Designing a minibinder for an IS30 family transposase

The target is an IS30 family transposase, or inactivated derivative, from Eubacteriales, possibly a single domain: MFYSSKYAHDEYRSVLVDSRVGINQTPESIQSMNDLLVPLIRDKHQSIGHIYATHAEKLGCSRRTLYSYINDCVFDIRNGDLRRSVRYKKRRKPTKARSKDRSYRQGHNYEDFQDYIKEHPDTNVVGMYCVEGKKGESKAILTFTFRNCNLMLMFLFEYQDQECVLEVFVWLETVLGQEAFKKLFPVILTDGDSEFSARKEMEEFCDGSKSTTVFYCDPYSFWQKGACEKNHEYIRYICPKDSSFTDLNDDKVRLMMNHINNEKRDSFNGHSPYELSLLLLDNKLHKALGLKAIEPDDVMLSPKLIK

The starting binder is: DDDDDEIILEIIEKLYDDLIEAIEKLEKAIDNSDDGDDEDVIEQIVKLIIKINNLAYIIKHLIAALQ

Modelled complex:
């Protein structure tokens, strides 16, 4: 425990900065970095990667050096303040009721999906899943994740059933038109939950022509879900596990969607799914859904976003 | 346009470096699995395989966007 005088502590820290960080790190530089990091990490719950994507020059050090400073207590930030991954180790059984009738999946299992992609290697894949709130509540969030850019669409369900899923498909088909819908959703990969069992209806436009092809993951096969598991972590930063969805509405879900999609990603060299989607997807999607840029310092993945 | 292509190439370079690193980590993790049935090592291998597949997939689509 440090009972040392403030002067001795400040002198020790100054010596560490001058000897370990290189020629240009001063106590003033350390204070400037601290003043930047504290509000973004503590108030906005931003990751180091997100902050570094836009503030690398102001930070003036490598990311490795920054973590070393945090470990050495150079800043007011501690390792406990850093955002952590959501753990999925305990998902050994289905989280939802199994469908009794499996005929809708004939020819559309995961092995069939792999065969299809082998024959159509340039096809983009869209993952479709539901995120539930508190047990016993009817509201849920339907998600679509574009595998080529990790962009996630989010739709609020009043009820987690086939009818609500089909209404989202009809809405998307209407606002995008058939041509854009077919380009954006050539293949959908989902799980065998009962709300997704209306396969033929999801695969057809109202005029009966083919809209998409739907495939189903194997039971208990979380590794087949790809980026969808990671995207659900971002939802849980805003809506922690077992939190109620009762107060959610379409405006709040759209706000969540835009903040999540504007999180800068290390895998994209400090770009976001939103930015990458502008390069890879039909921009009719962005207009139709109100997808827009959010200033990096304004991105907030915490419950405060939707209060 | 040319600015979009520069961004795409920048991302491809980053993803390619990440892909090589992930493959190296996978090789090391497989070597370590010879010590038996450590659930954490098996989980690491699965996560690395998923990461490698996702990186390769995105790189392919970025290259297609340049053409």
């Amino acid at each position: 425990m440090f009972y040392s005088s403030k002067y001795a502590h400040d002198e020790y820290r100054s010596v560490l900065v001058d000897s370990r960080v290189g020629i240009n790190q001063t106590p003033e530089s350390i204070q400037s970095m601290n003043d930047l990091l504290v509000p973004l990490i503590r108030d906005k719950h931003q990751s180091i990667g997100h902050i570094y994507a836009t503030h690398a020059e102001k930070l003036g050090c490598s990311r490795r050096t920054l973590y070393s400073y945090i470990n050495d207590c150079v800043f007011d930030i501690r390792n406990g303040d850093l955002r952590r991954s959501v753990r999925y180790k305990k998902r050994r059984k289905p989280t939802k009721a199994r469908s009794k009738d499996r005929s809708y999946r004939q020819g559309h299992n995961y092995e069939d999906f792999q065969d299809y992609i082998k024959e159509h290697p340039d096809t983009n894949v869209v993952g479709m899943y539901c995120v539930e709130g508190k047990k016993g509540e009817s509201k849920a969030i339907l998600t679509f994740t574009f595998r080529n850019c990790n962009l996630m669409l989010m739709f609020l369900f009043e009820y987690q059933d086939q009818e609500c899923v089909l209404e989202v498909f009809v809405w998307l088909e209407t606002v995008l038109g058939q041509e854009a819908f077919k380009k954006l959703f050539p293949v959908i990969l989902t799980d065998g939950d009962s709300e997704f069992s209306a396969r033929k209806e999801m695969e057809e436009f109202c005029d009966g022509s083919k809209s998409t092809t739907v495939f189903y993951c194997d039971p208990y096969s979380f590794w087949q879900k790809g980026a969808c598991e990671k995207n659900h972590e971002y939802i849980r930063y805003i809506c922690p596990k077992d939190s109620s969805f009762t107060d959610l509405n379409d405006d709040k879900v759209r706000l969540m969607m835009n903040h999540i999609n504007n999180e800068k990603r290390d895998s994209f060299n400090g770009h976001s799914p939103y930015e990458l989607s502008l390069l890879l997807l039909d921009n009719k999607l962005h207009k139709a859904l109100g997808l827009k840029a959010i200033e990096p310092d304004d991105v907030m993945l915490s419950p405060k976003l939707i209060k | 346009d040319d600015d979009d292509d520069e961004i795409i190439l920048e991302i491809i370079e980053k993803l390619y470096d990440d892909l090589i690193e992930a493959i190296e980590k996978l090789e090391k993790a497989i070597d370590n699995s010879d010590d038996g049935d450590d659930e954490d090592v098996i989980e690491q291998i699965v996560k690395l395989i998923i990461k490698i597949n996702n990186l390769a997939y995105i790189i392919k689509h970025l290259i297609a966007a340049l053409q």

All structures and binding effects described here are predicted by computation, not measured.

Trial 1. Q: Does putting methionine in place of Asp4, leucine in place of Glu10 and glutamine in place of Tyr57 make the starting binder weaker? A: Yes, far weaker, by prediction. On the binder's first helix, Asp4 rests against target Leu279, while Glu10 only grazes the target. On the second helix, Tyr57 lies against target Val125, Arg147 and Asn148 and hydrogen-bonds to Asn124 and the backbone of Thr123 and Val125. The variant has no reliable bound arrangement. Losing the broad aromatic ring is a plausible cause, though the replacements are not tested separately. The starting binder remains the reference, the best design so far, on which each trial builds.

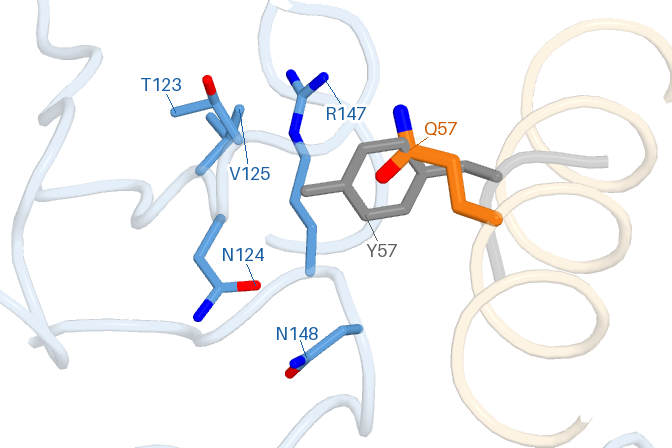
Glutamine in place of binder Tyr57 near target Thr123, Asn124, Val125, Arg147 and Asn148, with the old side chain gray, the new one orange and target residues blue. Dashes in these pictures mark polar contacts in a single prediction; only those that persist from model to model count as bonds in the text.

Trial 2. Q: With threonine in place of Ile50, how well does the binder bind? A: Probably better than the reference. Both side chains meet target Trp223 from the second helix, and binder Val46 now reaches that tryptophan too. The smaller, more polar threonine may let the helix settle closer to the ring. This variant becomes the reference.

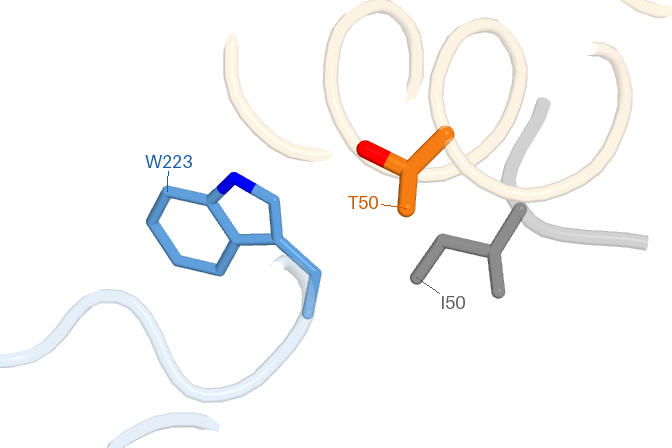
Threonine in place of binder Ile50, beside target Trp223.

Trial 3. Q: Say the binder gets leucine in place of Glu6 and glutamate in place of Leu62. Gain, loss or no real change in binding? A: A predicted loss. Position 6, on the first helix, makes no lasting target contact either way. Leu62, late in the second helix, sits against target Leu280, whereas the glutamate only brushes target Gln114 and Lys118, with the binder docked differently. A charge probably suits that hydrophobic contact poorly. Neither replacement is kept.

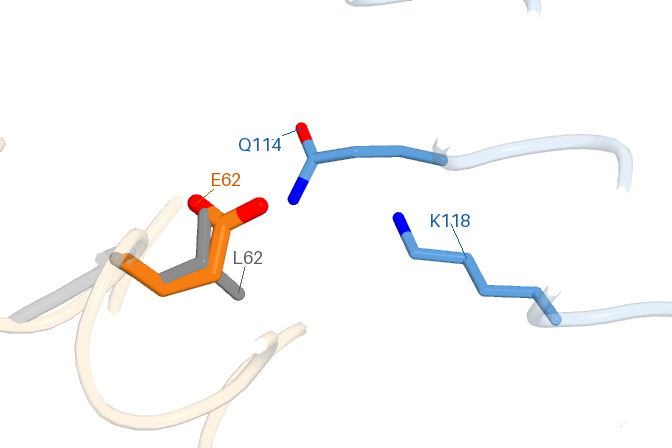
Glutamate in place of binder Leu62 near target Gln114 and Lys118, with the old binder laid onto the new pose.

Trial 4. Q: Is proline in place of Ala65 harmful or helpful? A: Very harmful, the prediction suggests. Ala65, near the end of the second helix, has only slight contact with target Leu280, yet the variant has no dependable docking position. Proline cannot donate a backbone hydrogen bond, so it may distort the helix close to the interface. Alanine stays.

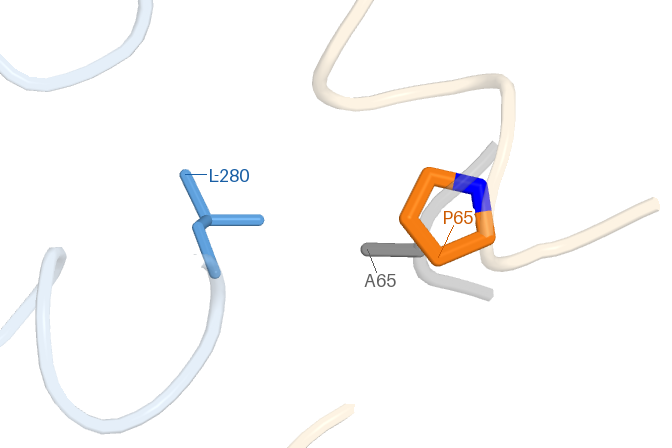
Proline in place of binder Ala65, beside target Leu280.

Trial 5. Q: Suppose the binder had valine in place of Ile8 and leucine in place of Glu39. What would happen to its binding? A: It would probably weaken. Ile8, on the first helix, leans on target Leu279, which the shorter valine scarcely reaches. Position 39, on the second helix, has no consistent target contact before or after. Thinner hydrophobic packing at position 8 is the likelier explanation. The reference stands.

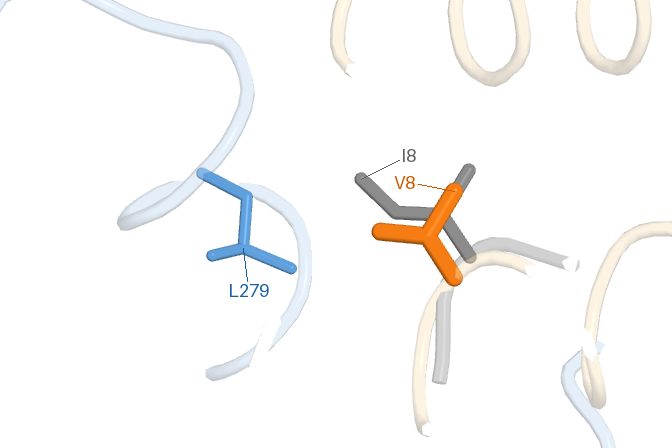
Valine in place of binder Ile8, beside target Leu279.

Trial 6. Q: Do methionine in place of Asn54 and serine in place of Tyr57 weaken the binder? A: Yes, greatly, according to the prediction. On the second helix, Asn54 hydrogen-bonds to target Arg147, an interaction methionine is poorly suited to keep. Serine is too small to cover target Val125, Arg147 and Asn148 as Tyr57 does. No convincing complex emerges, and either replacement could be responsible. Both are dropped.

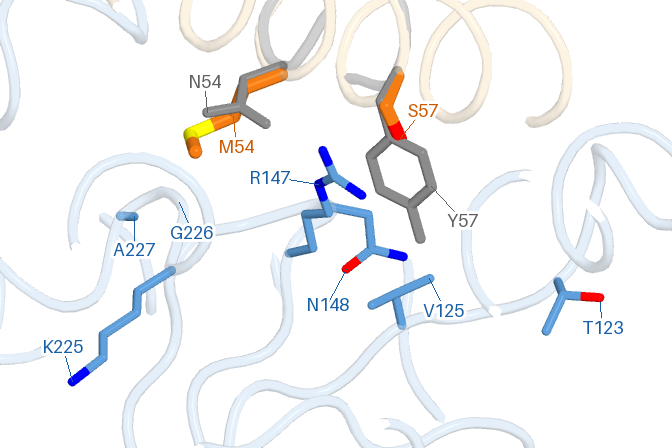
Serine in place of binder Tyr57 and methionine in place of Asn54, laid onto the earlier pose near target Val125, Arg147, Asn148 and Ala227.

Trial 7. Q: After threonine goes in place of Leu15 and tyrosine in place of His61, how well does the binder bind? A: Probably far less well. Leu15 on the first helix contacts target Ser267, and His61 on the second contacts target Asn148. The variant cannot be placed on the target with confidence. Threonine may offer too little surface, or tyrosine may crowd its neighbors, but this trial cannot tell which. The reference is unchanged.

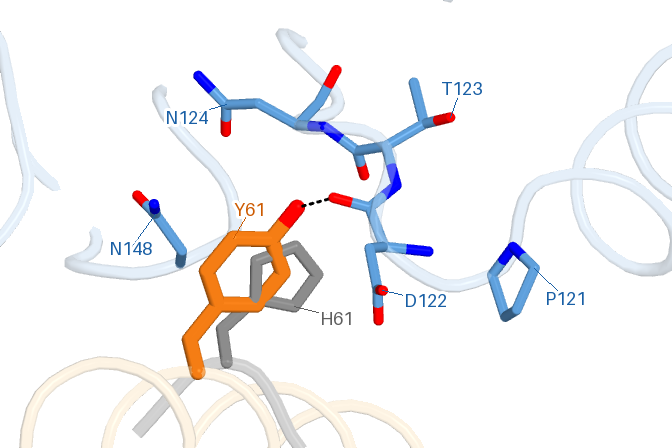
Tyrosine in place of binder His61, near target Asp122, Asn124 and Asn148.

Trial 8. Q: Say we put lysine in place of Glu6 and glutamate in place of Ile11. Gain, loss or no real change? A: A large predicted loss. Both lie on the first helix, where Glu6 has no regular target partner but Ile11 nestles against target Phe268, His271 and Leu276. The variant finds no trustworthy binding position, probably because burying a charge in this largely hydrophobic patch is costly. Neither is carried forward.

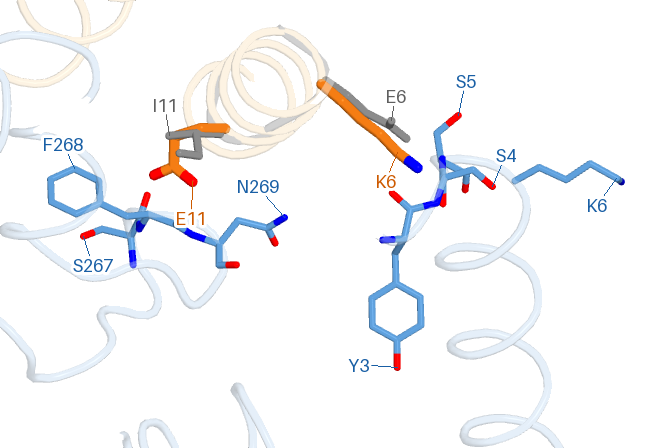
Glutamate in place of binder Ile11 and lysine in place of Glu6, laid onto the earlier pose, with target Tyr3 to Lys6 and Ser267 to Asn269.

Trial 9. Q: Are histidine in place of Val46 and tyrosine in place of Lys60 harmful or helpful? A: Helpful, as modelled. Both sit on the second helix. Histidine keeps valine's contact with target Trp223. Tyrosine gives up lysine's hydrogen bond to the backbone of target Pro121 but lies against both Pro121 and Asp122. Binder Glu43 also gains contact with target Phe222 and Trp223, and binder His61 with Asp122. The rings may provide broader packing, though neither can be credited alone. This variant becomes the reference.

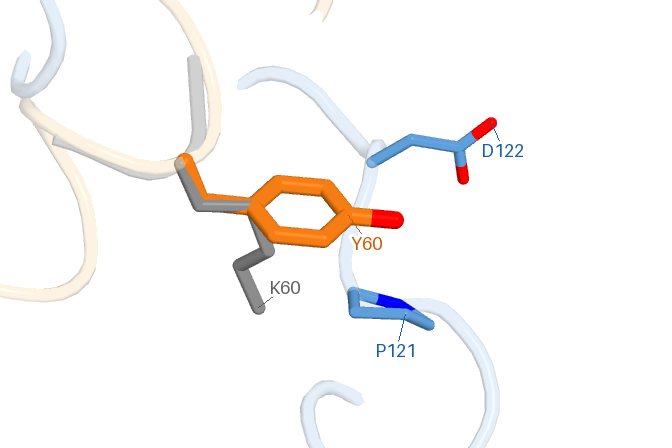
Tyrosine in place of binder Lys60, beside target Pro121 and Asp122.

Trial 10. Q: Suppose leucine were introduced in place of Lys47 and phenylalanine in place of Tyr57. What would happen to binding? A: It would likely improve. On the second helix, Lys47 touches target Phe222, while leucine reaches Trp223 as well, a natural match for these aromatic residues. Phenylalanine loses tyrosine's hydrogen bonds to the target backbone but still covers Val125, Arg147 and Asn148 and adds Asn124. This suggests that the ring matters more than the hydroxyl. Elsewhere, binder Lys14 gains target Asp266, binder Leu15 gains Phe268, and binder Glu43 forms a salt bridge with Arg92, although the Glu43 and His61 contacts with Trp223 and Asp122, respectively, disappear. Both replacements enter the reference.

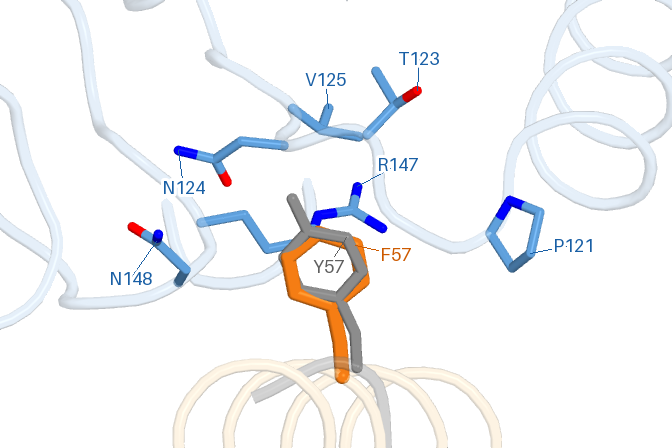
Phenylalanine in place of binder Tyr57, among target Asn124, Val125, Arg147 and Asn148.

Trial 11. Q: Do arginine in place of Glu6, aspartate in place of Asn54 and leucine in place of Ala64 make the binder weaker? A: No, it is predicted to be stronger. Position 6 still has no stable target contact. On the second helix, Asn54 by now only skims target Arg147, Gly226 and Ala227, whereas aspartate forms a salt bridge with Arg147 and a hydrogen bond to the Ala227 backbone. Leu64 reaches target Asp122, which alanine does not. Charge pairing and extra packing plausibly contribute, in unknown shares. All three join the reference.

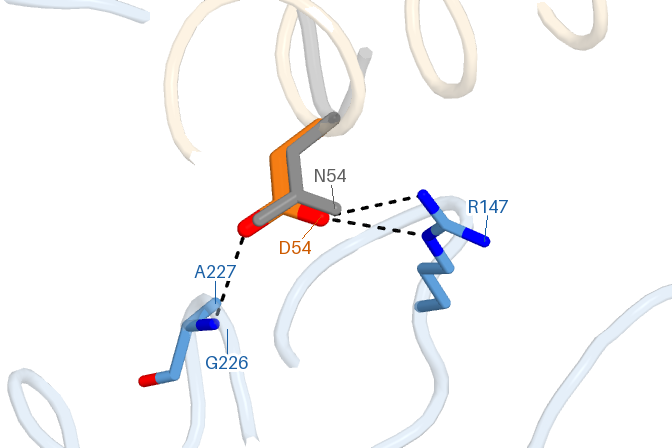
Aspartate in place of binder Asn54, beside target Arg147, Gly226 and Ala227.

Trial 12. Q: With valine in place of Ile11 and isoleucine in place of Leu62, how well does the binder bind? A: Probably much less well. In the reference, Ile11 contacts target Phe268, His271 and Leu276, and Leu62 contacts target Leu280. The variant yields no credible complex, although both positions stay hydrophobic. Isoleucine branches nearer the backbone than leucine and may fit poorly, but this pair alone cannot assign the cause. Both are discarded.

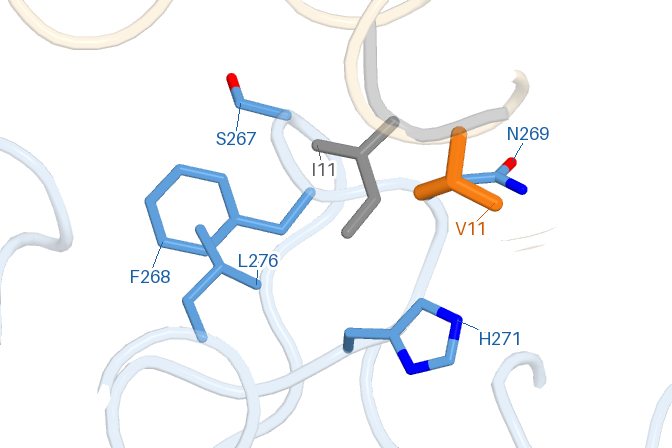
Valine in place of binder Ile11, laid onto the earlier pose near target Phe268, His271 and Leu276.

Trial 13. Q: Say the binder carries lysine in place of Glu39 and serine in place of Tyr60. Gain, loss or no real change? A: No real change is predicted. Position 39 remains without a regular target partner. Tyr60 rests on target Asp122 and hydrogen-bonds to it, and serine loses both interactions. Binder His61 gains a hydrogen bond to target Asn148, which may compensate. Tyr60 thus seems dispensable here, but the reference stays.

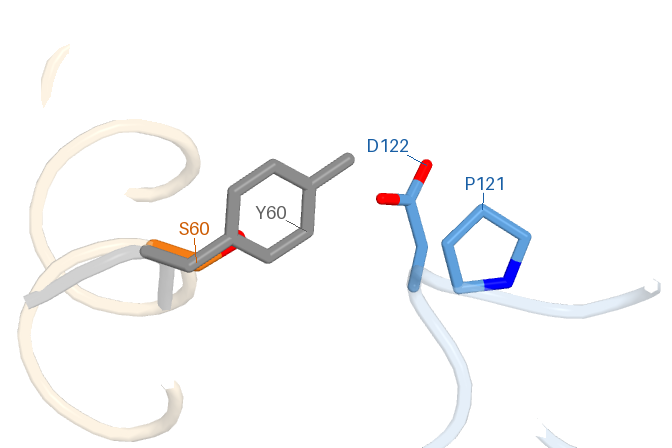
Serine in place of binder Tyr60, near target Pro121 and Asp122.

Trial 14. Q: Are aspartate in place of Glu10 and leucine in place of Gly36 harmful or helpful? A: Neither, going by the prediction. Either acidic side chain at position 10 only grazes target Asn269, and position 36, in the loop between the helices, makes no lasting target contact. Both seem too peripheral to matter much, and neither replacement is kept.

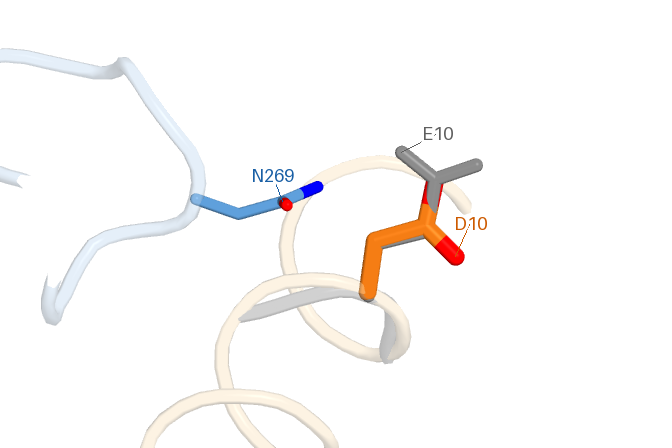
Aspartate in place of binder Glu10, near target Asn269.

Trial 15. Q: Suppose the binder had valine in place of Ile11 and aspartate in place of Lys28. What would happen to its binding? A: Probably little change at all. Valine loses target His271 but keeps Phe268 and Leu276. Position 28, also on the first helix, has no sustained target contact either way. Since valine is tolerated here, isoleucine at position 62 is the likelier cause of the loss in trial 12. The reference is retained.

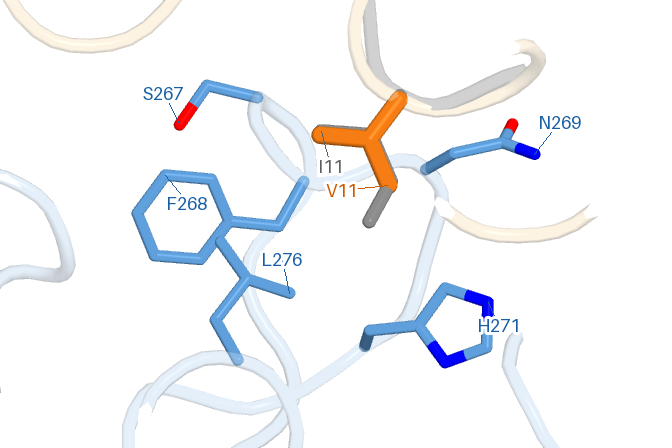
Valine in place of binder Ile11, beside target Phe268, His271 and Leu276.

The best design is the one from trial 11, predicted to bind far better than the start. It carries Arg6, His46, Leu47, Thr50, Asp54, Phe57, Tyr60 and Leu64, and its sequence is: DDDDDRIILEIIEKLYDDLIEAIEKLEKAIDNSDDGDDEDVIEQIHLLITKINDLAFIIYHLILALQ

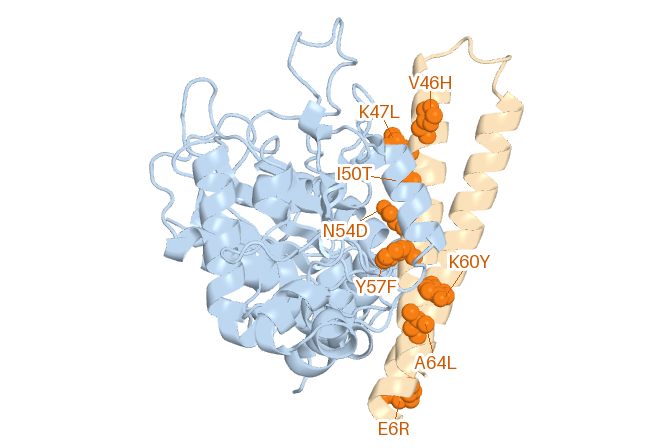
The final complex, with the target pale blue, the binder pale orange and side chains that differ from the start as orange spheres.

For this target, the predictions favor hydrophobic side chains on the binder's first helix: isoleucine at 8 against target Leu279, isoleucine or valine at 11 against Phe268 and Leu276, and leucine at 15 against Ser267 and Phe268. On the second helix, they favor His46 and Leu47 against the target's aromatic Phe222 and Trp223 patch, along with a small polar Thr50, which in the final model hydrogen-bonds to the Trp223 backbone. Further along, they favor an acidic residue at 54 facing target Arg147, an aromatic ring at 57 over Val125 and Asn148, histidine at 61, and leucine at 62 against Leu280. Binder positions 10, 28, 36 and 60 appear more forgiving.

The predictions argue against proline at 65. With less certainty, because these replacements come in combinations, they also disfavor a negative charge at 11 or 62, isoleucine at 62, a shorter side chain at 8, and loss of the ring at 57.